# Fitting a minibinder to an integron cassette protein

A tryptophan sits on a strand of this binding site, with a tyrosine and several acidic side chains nearby and a glycine-rich loop to one side. The target is a putative integron gene cassette protein from bacteria, and the binder is a helical miniprotein of 66 residues. Every structure here, and every gain, loss or lack of effect, is computed rather than measured.

Target sequence: MIFAVATDESTLFVFDSIAEAIAYCEGIDVENGGWIFWDDAGAALKAEVLTPAHHGRFAIGGGTYRLIQAPDKPSLVASIDRIRHIDSNPHFATLSAARDHLKNARKASQSGA

Starting binder sequence: NLADPGVTPPQLEHREQRAARYAATLRAGGELTPEQLDIAREYLELARINRSRRPAADRLRRELGQ

Backbone model:
């Protein structure tokens, strides 16, 4: 499970896999800083560009990337209060449910699970 | 016309939904942020380049005063 925020309106998206996240989040938007990613534990990920997107007279888009760990970036739990919306997904009906899930997972990890 | 070459159906749906939300914000008398304006201009340019007749593009162009 991968968490992603579209920065333009602070909307949380939830994907079942890295592959689904990459298939949905366009490389051009990612390169422009329009998506922020986290893993299923809420640890930050970042995009490593593999093939740059292009801007041309005949096409805008393209670009490929992979997601790698970004331990220098804030966790999702640290960011969750600034998120304003959640996109429809099979895992969480509300933003509050997603927040509760992440906070409970963090507590279990911190208390010596 | 090509229907946005190199764009997957989920990516196209996201573009269309985003453009529709921006148009709705403007119609309600709101303002777009600089980030949203950049995205809106890029989306409209993409629709023009691909010669795409998108209802969301037509609405967004109208609300931006084009």
């Amino acid at each position: 499970m991968i968490f992603a925020v579209a920065t333009d309106e602070s909307t949380l998206f939830v994907f079942d896999s890295i592959a689904e996240a990459i298939a949905y989040c366009e490389g051009i938007d990612v390169e422009n800083g329009g998506w922020i990613f986290w893993d299923d534990a809420g640890a930050a990920l970042k995009a490593e560009v593999l093939t740059p997107a292009h801007h041309g007279r005949f096409a805008i888009g393209g670009g490929t990337y992979r997601l790698i760990q970004a331990p220098d970036k804030p966790s999702l739990v640290a960011s969750i209060d600034r998120i304003r919306h959640i996109d429809s997904n099979p895992h969480f009906a509300t933003l509050s449910a997603a927040r509760d899930h992440l906070k409970n997972a963090r507590k279990a990890s911190q208390s010596g699970a | 016309n090509l229907a946005d070459p190199g764009v997957t159906p989920p990516q196209l749906e996201h573009r269309e939904q985003r453009a529709a939300r921006y148009a709705a914000t403007l119609r309600a008398g709101g303002e777009l942020t600089p980030e949203q304006l950049d995205i809106a201009r890029e989306y409209l340019e993409l629709a023009r380049i691909n010669r795409s007749r998108r209802p969301a593009a037509d609405r967004l162009r109208r609300e931006l005063g084009q």

Each trial alters the best design so far, called the parent, and is compared with it.

## The acidic patch and its surroundings

What does R18N do in the binder's first helix? Predicted binding is greatly reduced. The parent's Arg18 forms a salt bridge with target Asp29, while the variant cannot be placed reliably on the target. Asparagine probably lacks the reach and charge this acidic surface calls for.

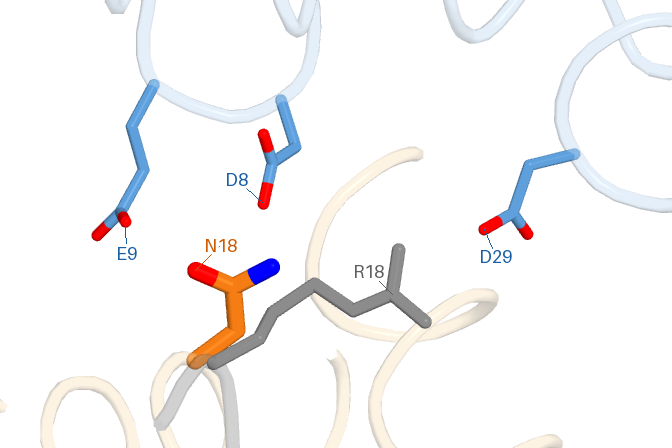
R18N is overlaid on the parent's pose, with the old side chain gray, the new one orange, and target Asp8, Glu9 and Asp29 blue. These views use one predicted model apiece and draw its polar contacts as dashes; some don't hold up in repeat predictions, and the text doesn't count them.

How do E35N and I49W fare in the second helix? The pair is predicted to be tolerated, with no gain, so the parent stays. Binder Glu35 hydrogen-bonds to target Thr7 and rests against Thr7 and Asp8, whereas asparagine only grazes Asp8. Binder Ile49 lies against target Arg57 and Phe58, and tryptophan retains just Phe58. The lost contacts seem dispensable, unless the changes offset each other.

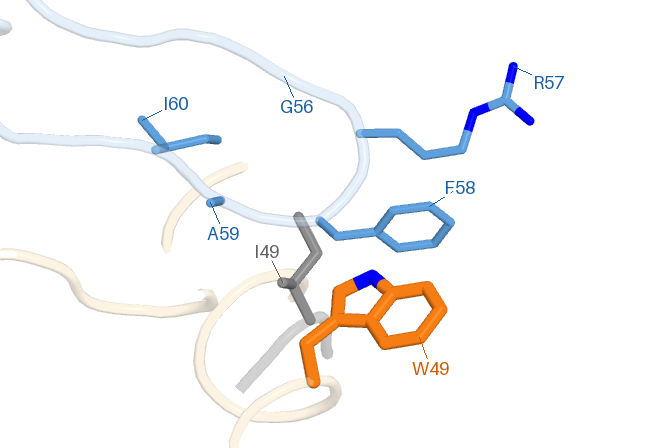
I49W is shown beside the target loop from Gly56 to Ile60.

What follows from Y22F in the first helix with E42D in the second? Predicted binding is reduced. Without its hydroxyl, binder residue 22 loses a hydrogen bond to target Asp8 and most of its packing against Asp8 and Glu9. Binder Asp42 keeps contact with target Ile60 and gains a hydrogen bond to His55, but binder Glu35 now sits near the like charge of target Asp8. Either change could be responsible.

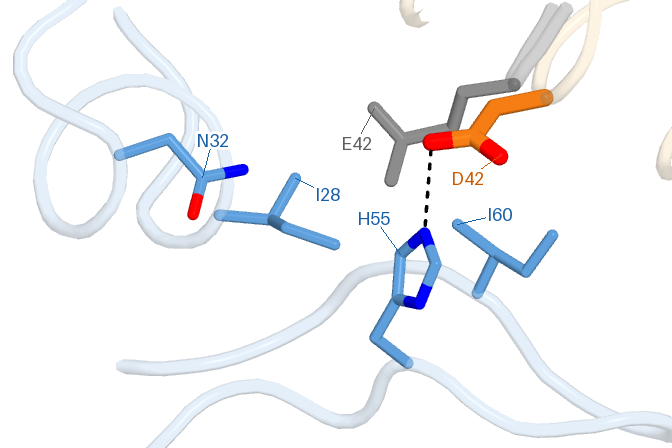
E42D appears with target Ile28, Asn32, His55 and Ile60.

What about an aromatic ring in the first helix, through R18Y? This is predicted to be severely damaging. No dependable binding arrangement emerges once the arginine that pairs with target Asp29 is gone. Since a large neutral residue fares as poorly as a small one, positive charge looks like the missing ingredient.

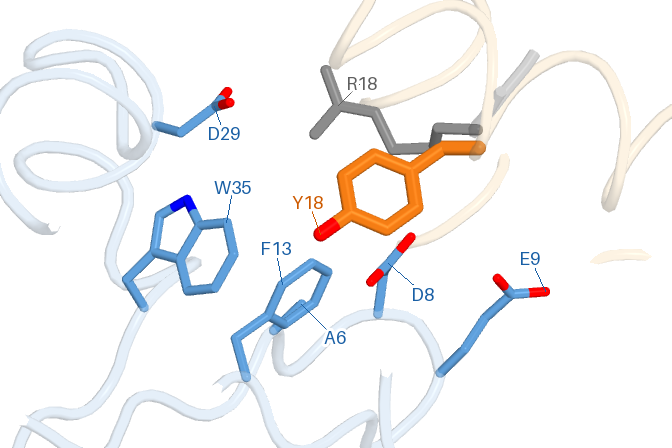
R18Y is overlaid on the parent's pose near target Asp8, Glu9, Phe13, Asp29 and Trp35.

## The glycine-rich loop and the acidic rim

Does P5L, in the binder's opening loop, make a difference? Predicted binding is essentially unchanged, and the change is not kept. Proline has no lasting target contact, and leucine only brushes target Phe58 and Ile60. Binder Thr8 loses its hydrogen bond to the target's Ala23 backbone, and binder Pro10 leaves target Tyr24, apparently at little net cost.

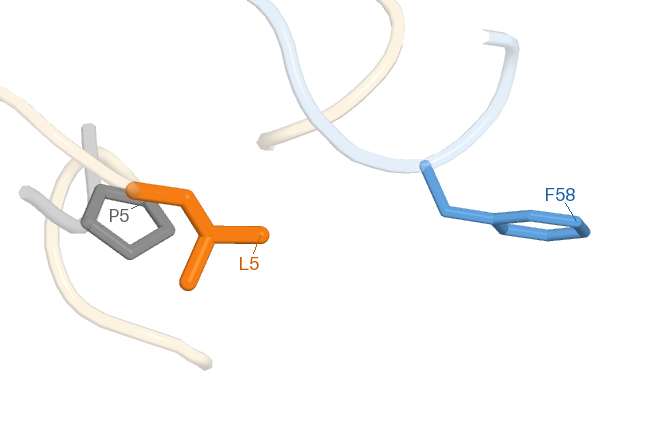
P5L is drawn with target Phe58.

What happens when E35K and E45R reverse two charges on the second helix? Predicted binding is improved, and this design becomes the parent. Binder residue 35 trades its contacts with target Thr7 and Asp8 for a hydrogen bond to the Asn32 backbone. Binder residue 45, previously without a steady partner, reaches the backbone of target Arg57. Long, positive hydrogen-bond donors plausibly suit an acidic site, though neither change can be credited alone.

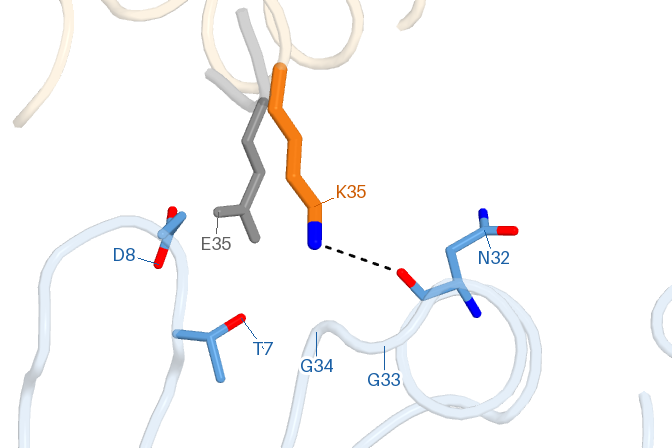
E35K is shown among target Thr7, Asp8, Asn32, Gly33 and Gly34.

How does this parent respond to Y22R, E42L and R45E? Together they are predicted to be very harmful. In the parent, Tyr22 hydrogen-bonds to target Asp8, Glu42 leans on target Ile60, and Arg45 bonds to the target's Arg57 backbone. The variant has no trustworthy placement, so the loss cannot be traced to any one of them.

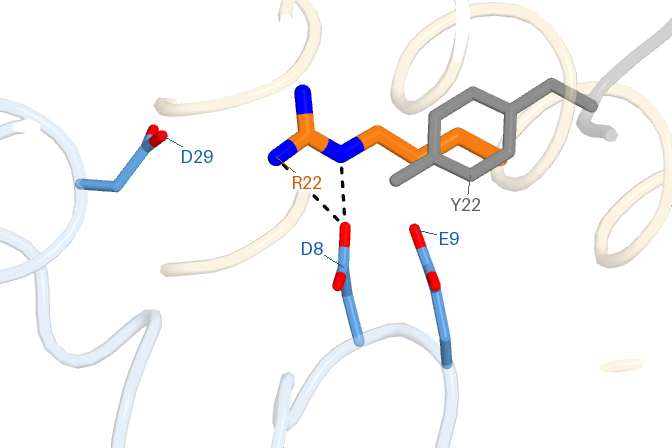
Y22R appears with target Asp8, Glu9 and Asp29.

What comes of two conservative changes, R15K in the first helix and I49V in the second? They are predicted to be damaging. Binder Arg15 makes a salt bridge with target Glu26 and a hydrogen bond to the Ile60 backbone, while lysine scarcely reaches Glu26. Valine preserves the contact with target Phe58. Suspicion therefore falls on losing arginine's broad, forked tip, although lysine is not tested alone.

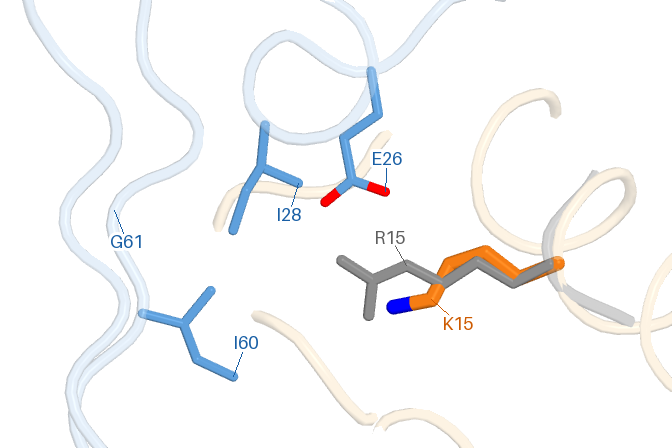
R15K is drawn with target Glu26, Ile28, Ile60 and Gly61.

## Around the target's short helices

Where does P10Y, early in the first helix, lead when paired with R45E? Predicted binding is sharply reduced. Tyrosine lies against target Tyr24 as proline does, but binder Glu45 gives up the bond to the target's Arg57 backbone. Binder Glu42 and Leu46 also lose their packing on that loop. A looser hold on the loop may explain the result, though the new tyrosine could contribute.

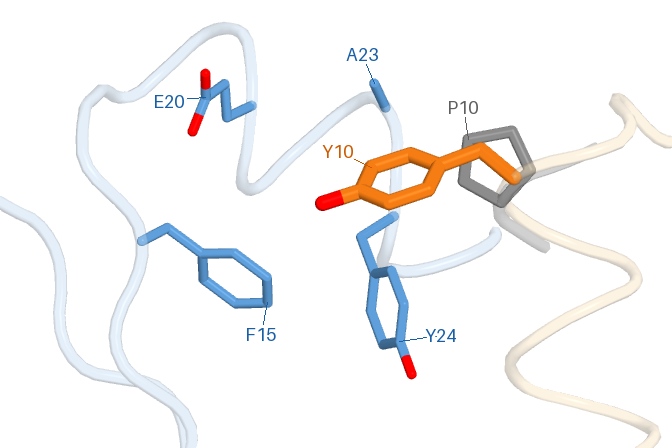
P10Y is shown near target Phe15, Glu20, Ala23 and Tyr24.

What if Q11N, R15K and R18Y alter one face of the first helix together? The combination is predicted to be highly damaging. The parent's Gln11 hydrogen-bonds to the target's Ala23 backbone, and its Arg15 and Arg18 pair with target Glu26 and Asp29. The variant finds no convincing fit. R18Y alone has that effect, so little can be learned here about Q11N.

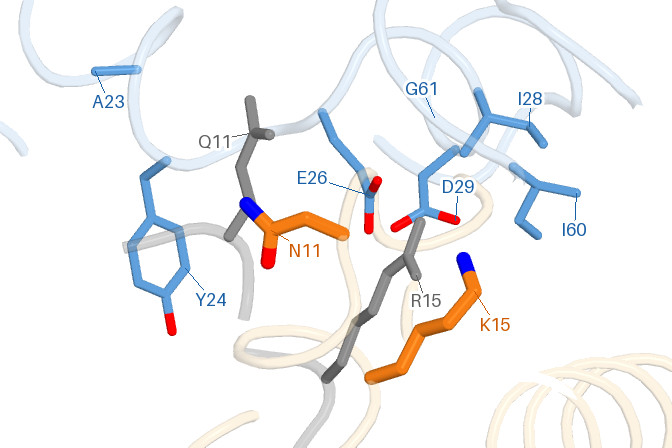
Q11N and R15K are overlaid on the parent's pose near target Ala23, Tyr24, Glu26, Asp29 and Ile60.

How does Q11R behave alongside E42D? Predicted binding is reduced. Binder Arg11 still touches target Tyr24 but abandons the Ala23 backbone, bonding instead to the backbones of Val14 and Ser88 and forming a salt bridge with Asp87. The binder shifts, and its Asp42 again hydrogen-bonds to target His55. New polar contacts need not mean a better fit, and either change may carry the cost.

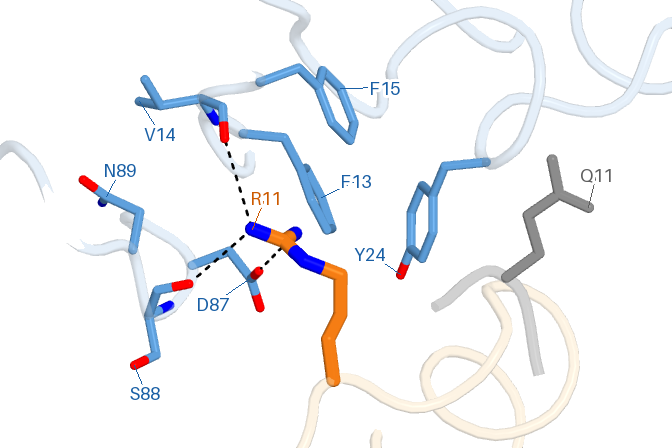
Q11R is shown with the parent overlaid on the new pose, near target Val14, Tyr24, Asp87 and Ser88.

What is the effect of K35S in the second helix with A56V in the third? The pair is predicted to be very harmful, and the binder's position becomes uncertain. The parent's Lys35 bonds to the backbone of target Asn32, while its Ala56 has no regular target contact. Serine may be too short, or branched valine may unsettle its helix, but the contacts do not explain so large a loss.

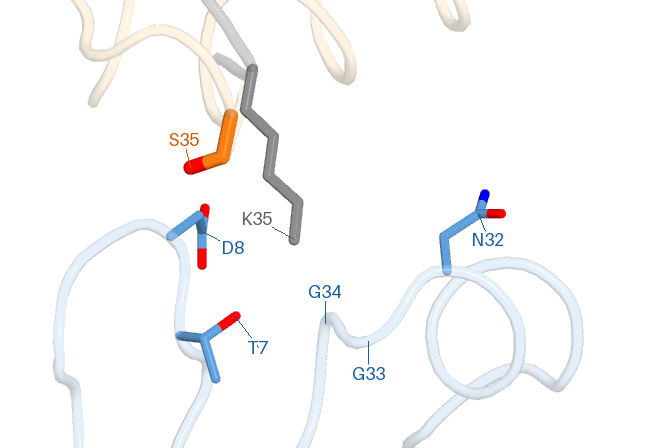
K35S appears beside target Thr7, Asp8, Asn32, Gly33 and Gly34.

And R53Y, on its own in the third helix? It is predicted to be advantageous and is carried forward. Arginine has no steady partner here, whereas tyrosine hydrogen-bonds to target Glu26. The binder shifts, and its Gln11 gains a bond to the target's Ile22 backbone and packing against Ala23 and Cys25, while some contacts with target Ile60 and Glu9 lapse. A rigid ring presenting a hydroxyl may help settle the binder in this position.

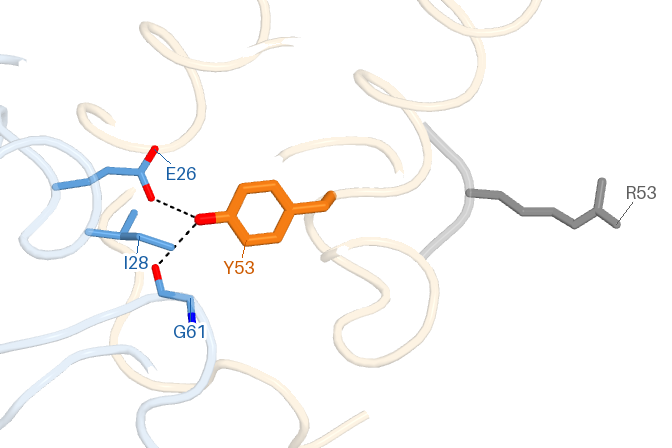
R53Y is shown with the parent overlaid on the new pose, beside target Glu26, Ile28 and Gly61.

## The loop surface and the aromatic patch

What does N50T do in the loop after the binder's second helix? It is predicted to be harmless but brings no clear benefit, so the parent stands. Asparagine skims target Ile60 and Gly61, and threonine, with its methyl group, settles against Ile60. This added packing seems too modest to matter.

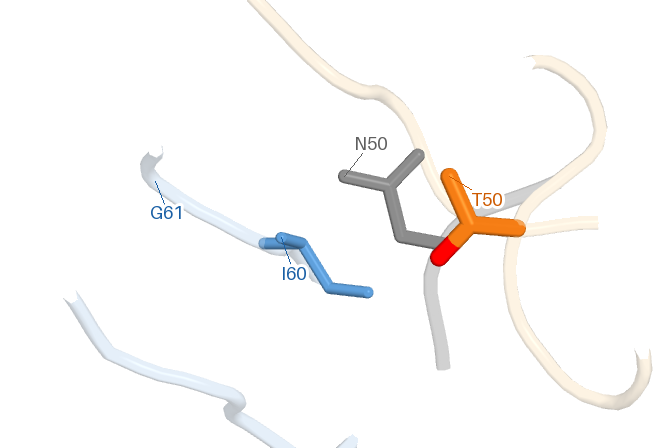
N50T is drawn with target Ile60 and Gly61.

How do L2A in the opening loop and H14R and Y22M in the first helix add up? Predicted binding is reduced. Binder residue 2 has no lasting contact in either form. Binder Arg14 keeps histidine's packing against target Tyr24 and Trp35 and adds salt bridges to Asp8, Glu9 and Asp29. Binder Met22, however, loses tyrosine's hydrogen bond to target Asp8. That loss may outweigh the gains, or the new arginine may compete with binder Arg18 for the same acids.

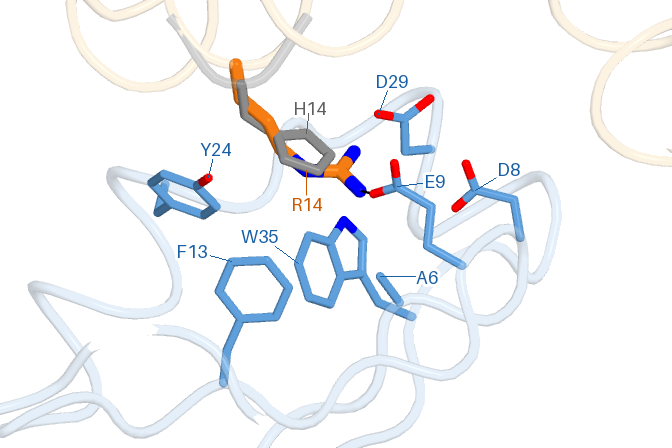
H14R appears among target Asp8, Glu9, Phe13, Tyr24, Asp29 and Trp35.

Do D4Q in the opening loop and Q17V in the first helix matter? They are predicted to be harmful. The parent's Asp4 lightly touches target Ile60, Gly61 and Gly62, and its Gln17 grazes target Tyr24. Neither replacement holds a contact. Such faint interactions hardly explain the result, though valine's poor fit to helices could play a part.

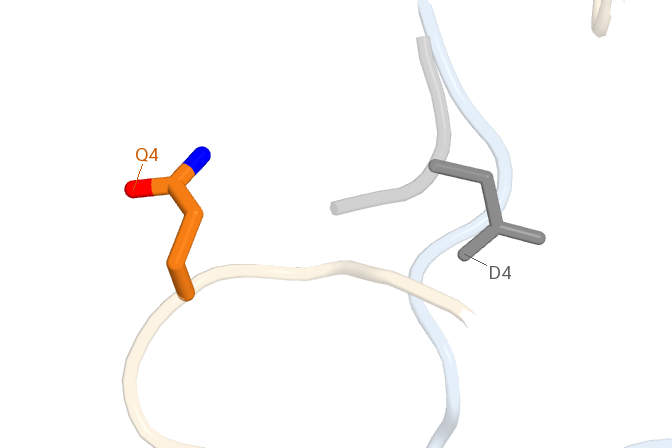
D4Q is shown with the parent overlaid on the new pose and no target residue close enough to draw.

What results from G6T in the opening loop with E42M and I49F in the second helix? The set is predicted to be helpful and gives the new parent. Binder Thr6 hydrogen-bonds to the backbone of target Gly62, and binder Phe49 lies against target His55 and Gly56, where neither position had a steady partner in the previous parent. Binder Met42 nestles against target Ile28, which glutamate only brushes. Binder Leu2 also gains contact with target Ala59 and Ile60. Better nonpolar coverage is a likely reason, but the credit belongs to the set.

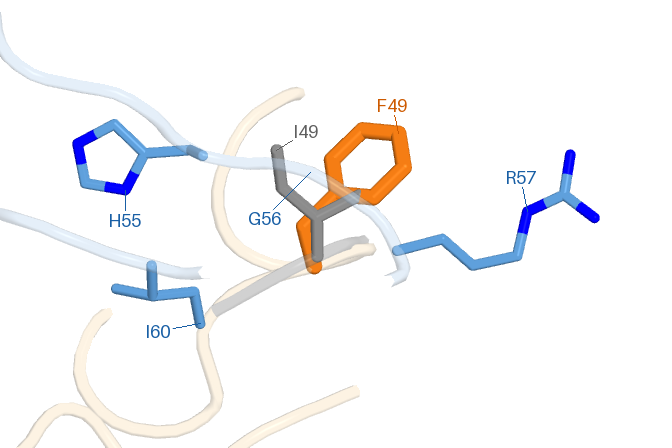
I49F is drawn with target His55, Gly56, Arg57 and Ile60.

How does the first helix take Q11N, H14L and R15I? Predicted binding is greatly reduced. The parent's Gln11 bonds to the backbones of target Ile22 and Ala23, its His14 sits against target Phe13, Tyr24 and Trp35, and its Arg15 pairs with target Glu26. The variant yields no credible complex, perhaps because it gives up reach, a flat ring and a charge all at once.

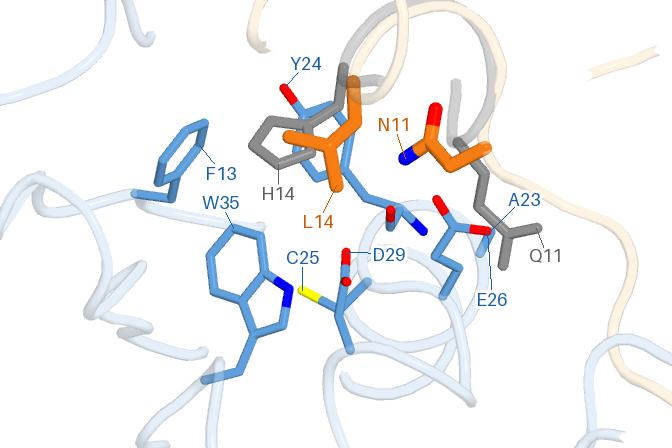
Q11N and H14L are overlaid on the parent's pose near target Phe13, Ala23, Tyr24, Glu26 and Trp35.

## The whole interface

The best design carries G6T, E35K, E42M, E45R, I49F and R53Y. Its predicted binding is greatly improved over the start, and its interface is modelled with confidence.

Final binder sequence: NLADPTVTPPQLEHREQRAARYAATLRAGGELTPKQLDIARMYLRLARFNRSYRPAADRLRRELGQ

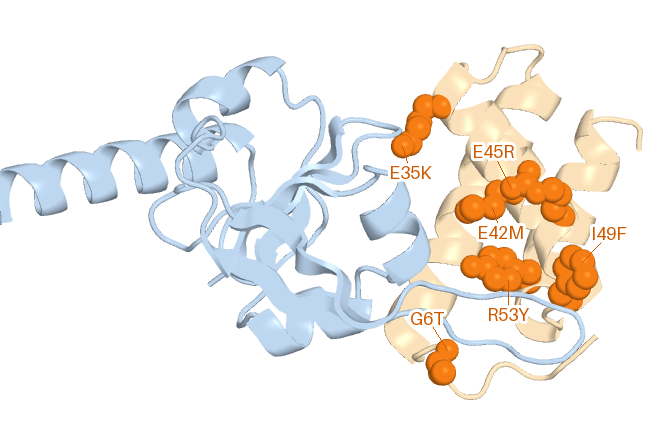
The final complex shows the target in pale blue and the binder in pale orange, with side chains that differ from the start as orange spheres.

The predictions favor a first helix that meets the target's acids with arginines. The clearest case is binder Arg18, which ends up paired with target Asp8 and Asp29. Binder Arg15 pairs with target Glu26, and binder Arg21, never varied, with target Glu9. On evidence from combined changes, the same helix is best served by glutamine at 11 to reach the target backbone, histidine at 14 against the aromatic patch, and tyrosine at 22 to offer a hydroxyl to target Asp8.

Around this core, the predictions favor binder Tyr53 as a hydrogen-bond donor to target Glu26, the only gain tied to a single change. They also favor nonpolar side chains at binder positions 42 and 49, against target Ile28 and His55, together with threonine at 6 to reach the target loop's backbone. Binder Lys35 and Arg45 are favored as a pair, although Arg45 holds no steady contact in the final model.

The predictions argue most directly against a neutral residue at binder position 18. More tentatively, they discourage shortening the binder's side chains at 11, 15 and 42 or removing the hydroxyl at 22. Extra salt bridges do not assure better predicted binding when they come at the expense of existing hydrogen bonds.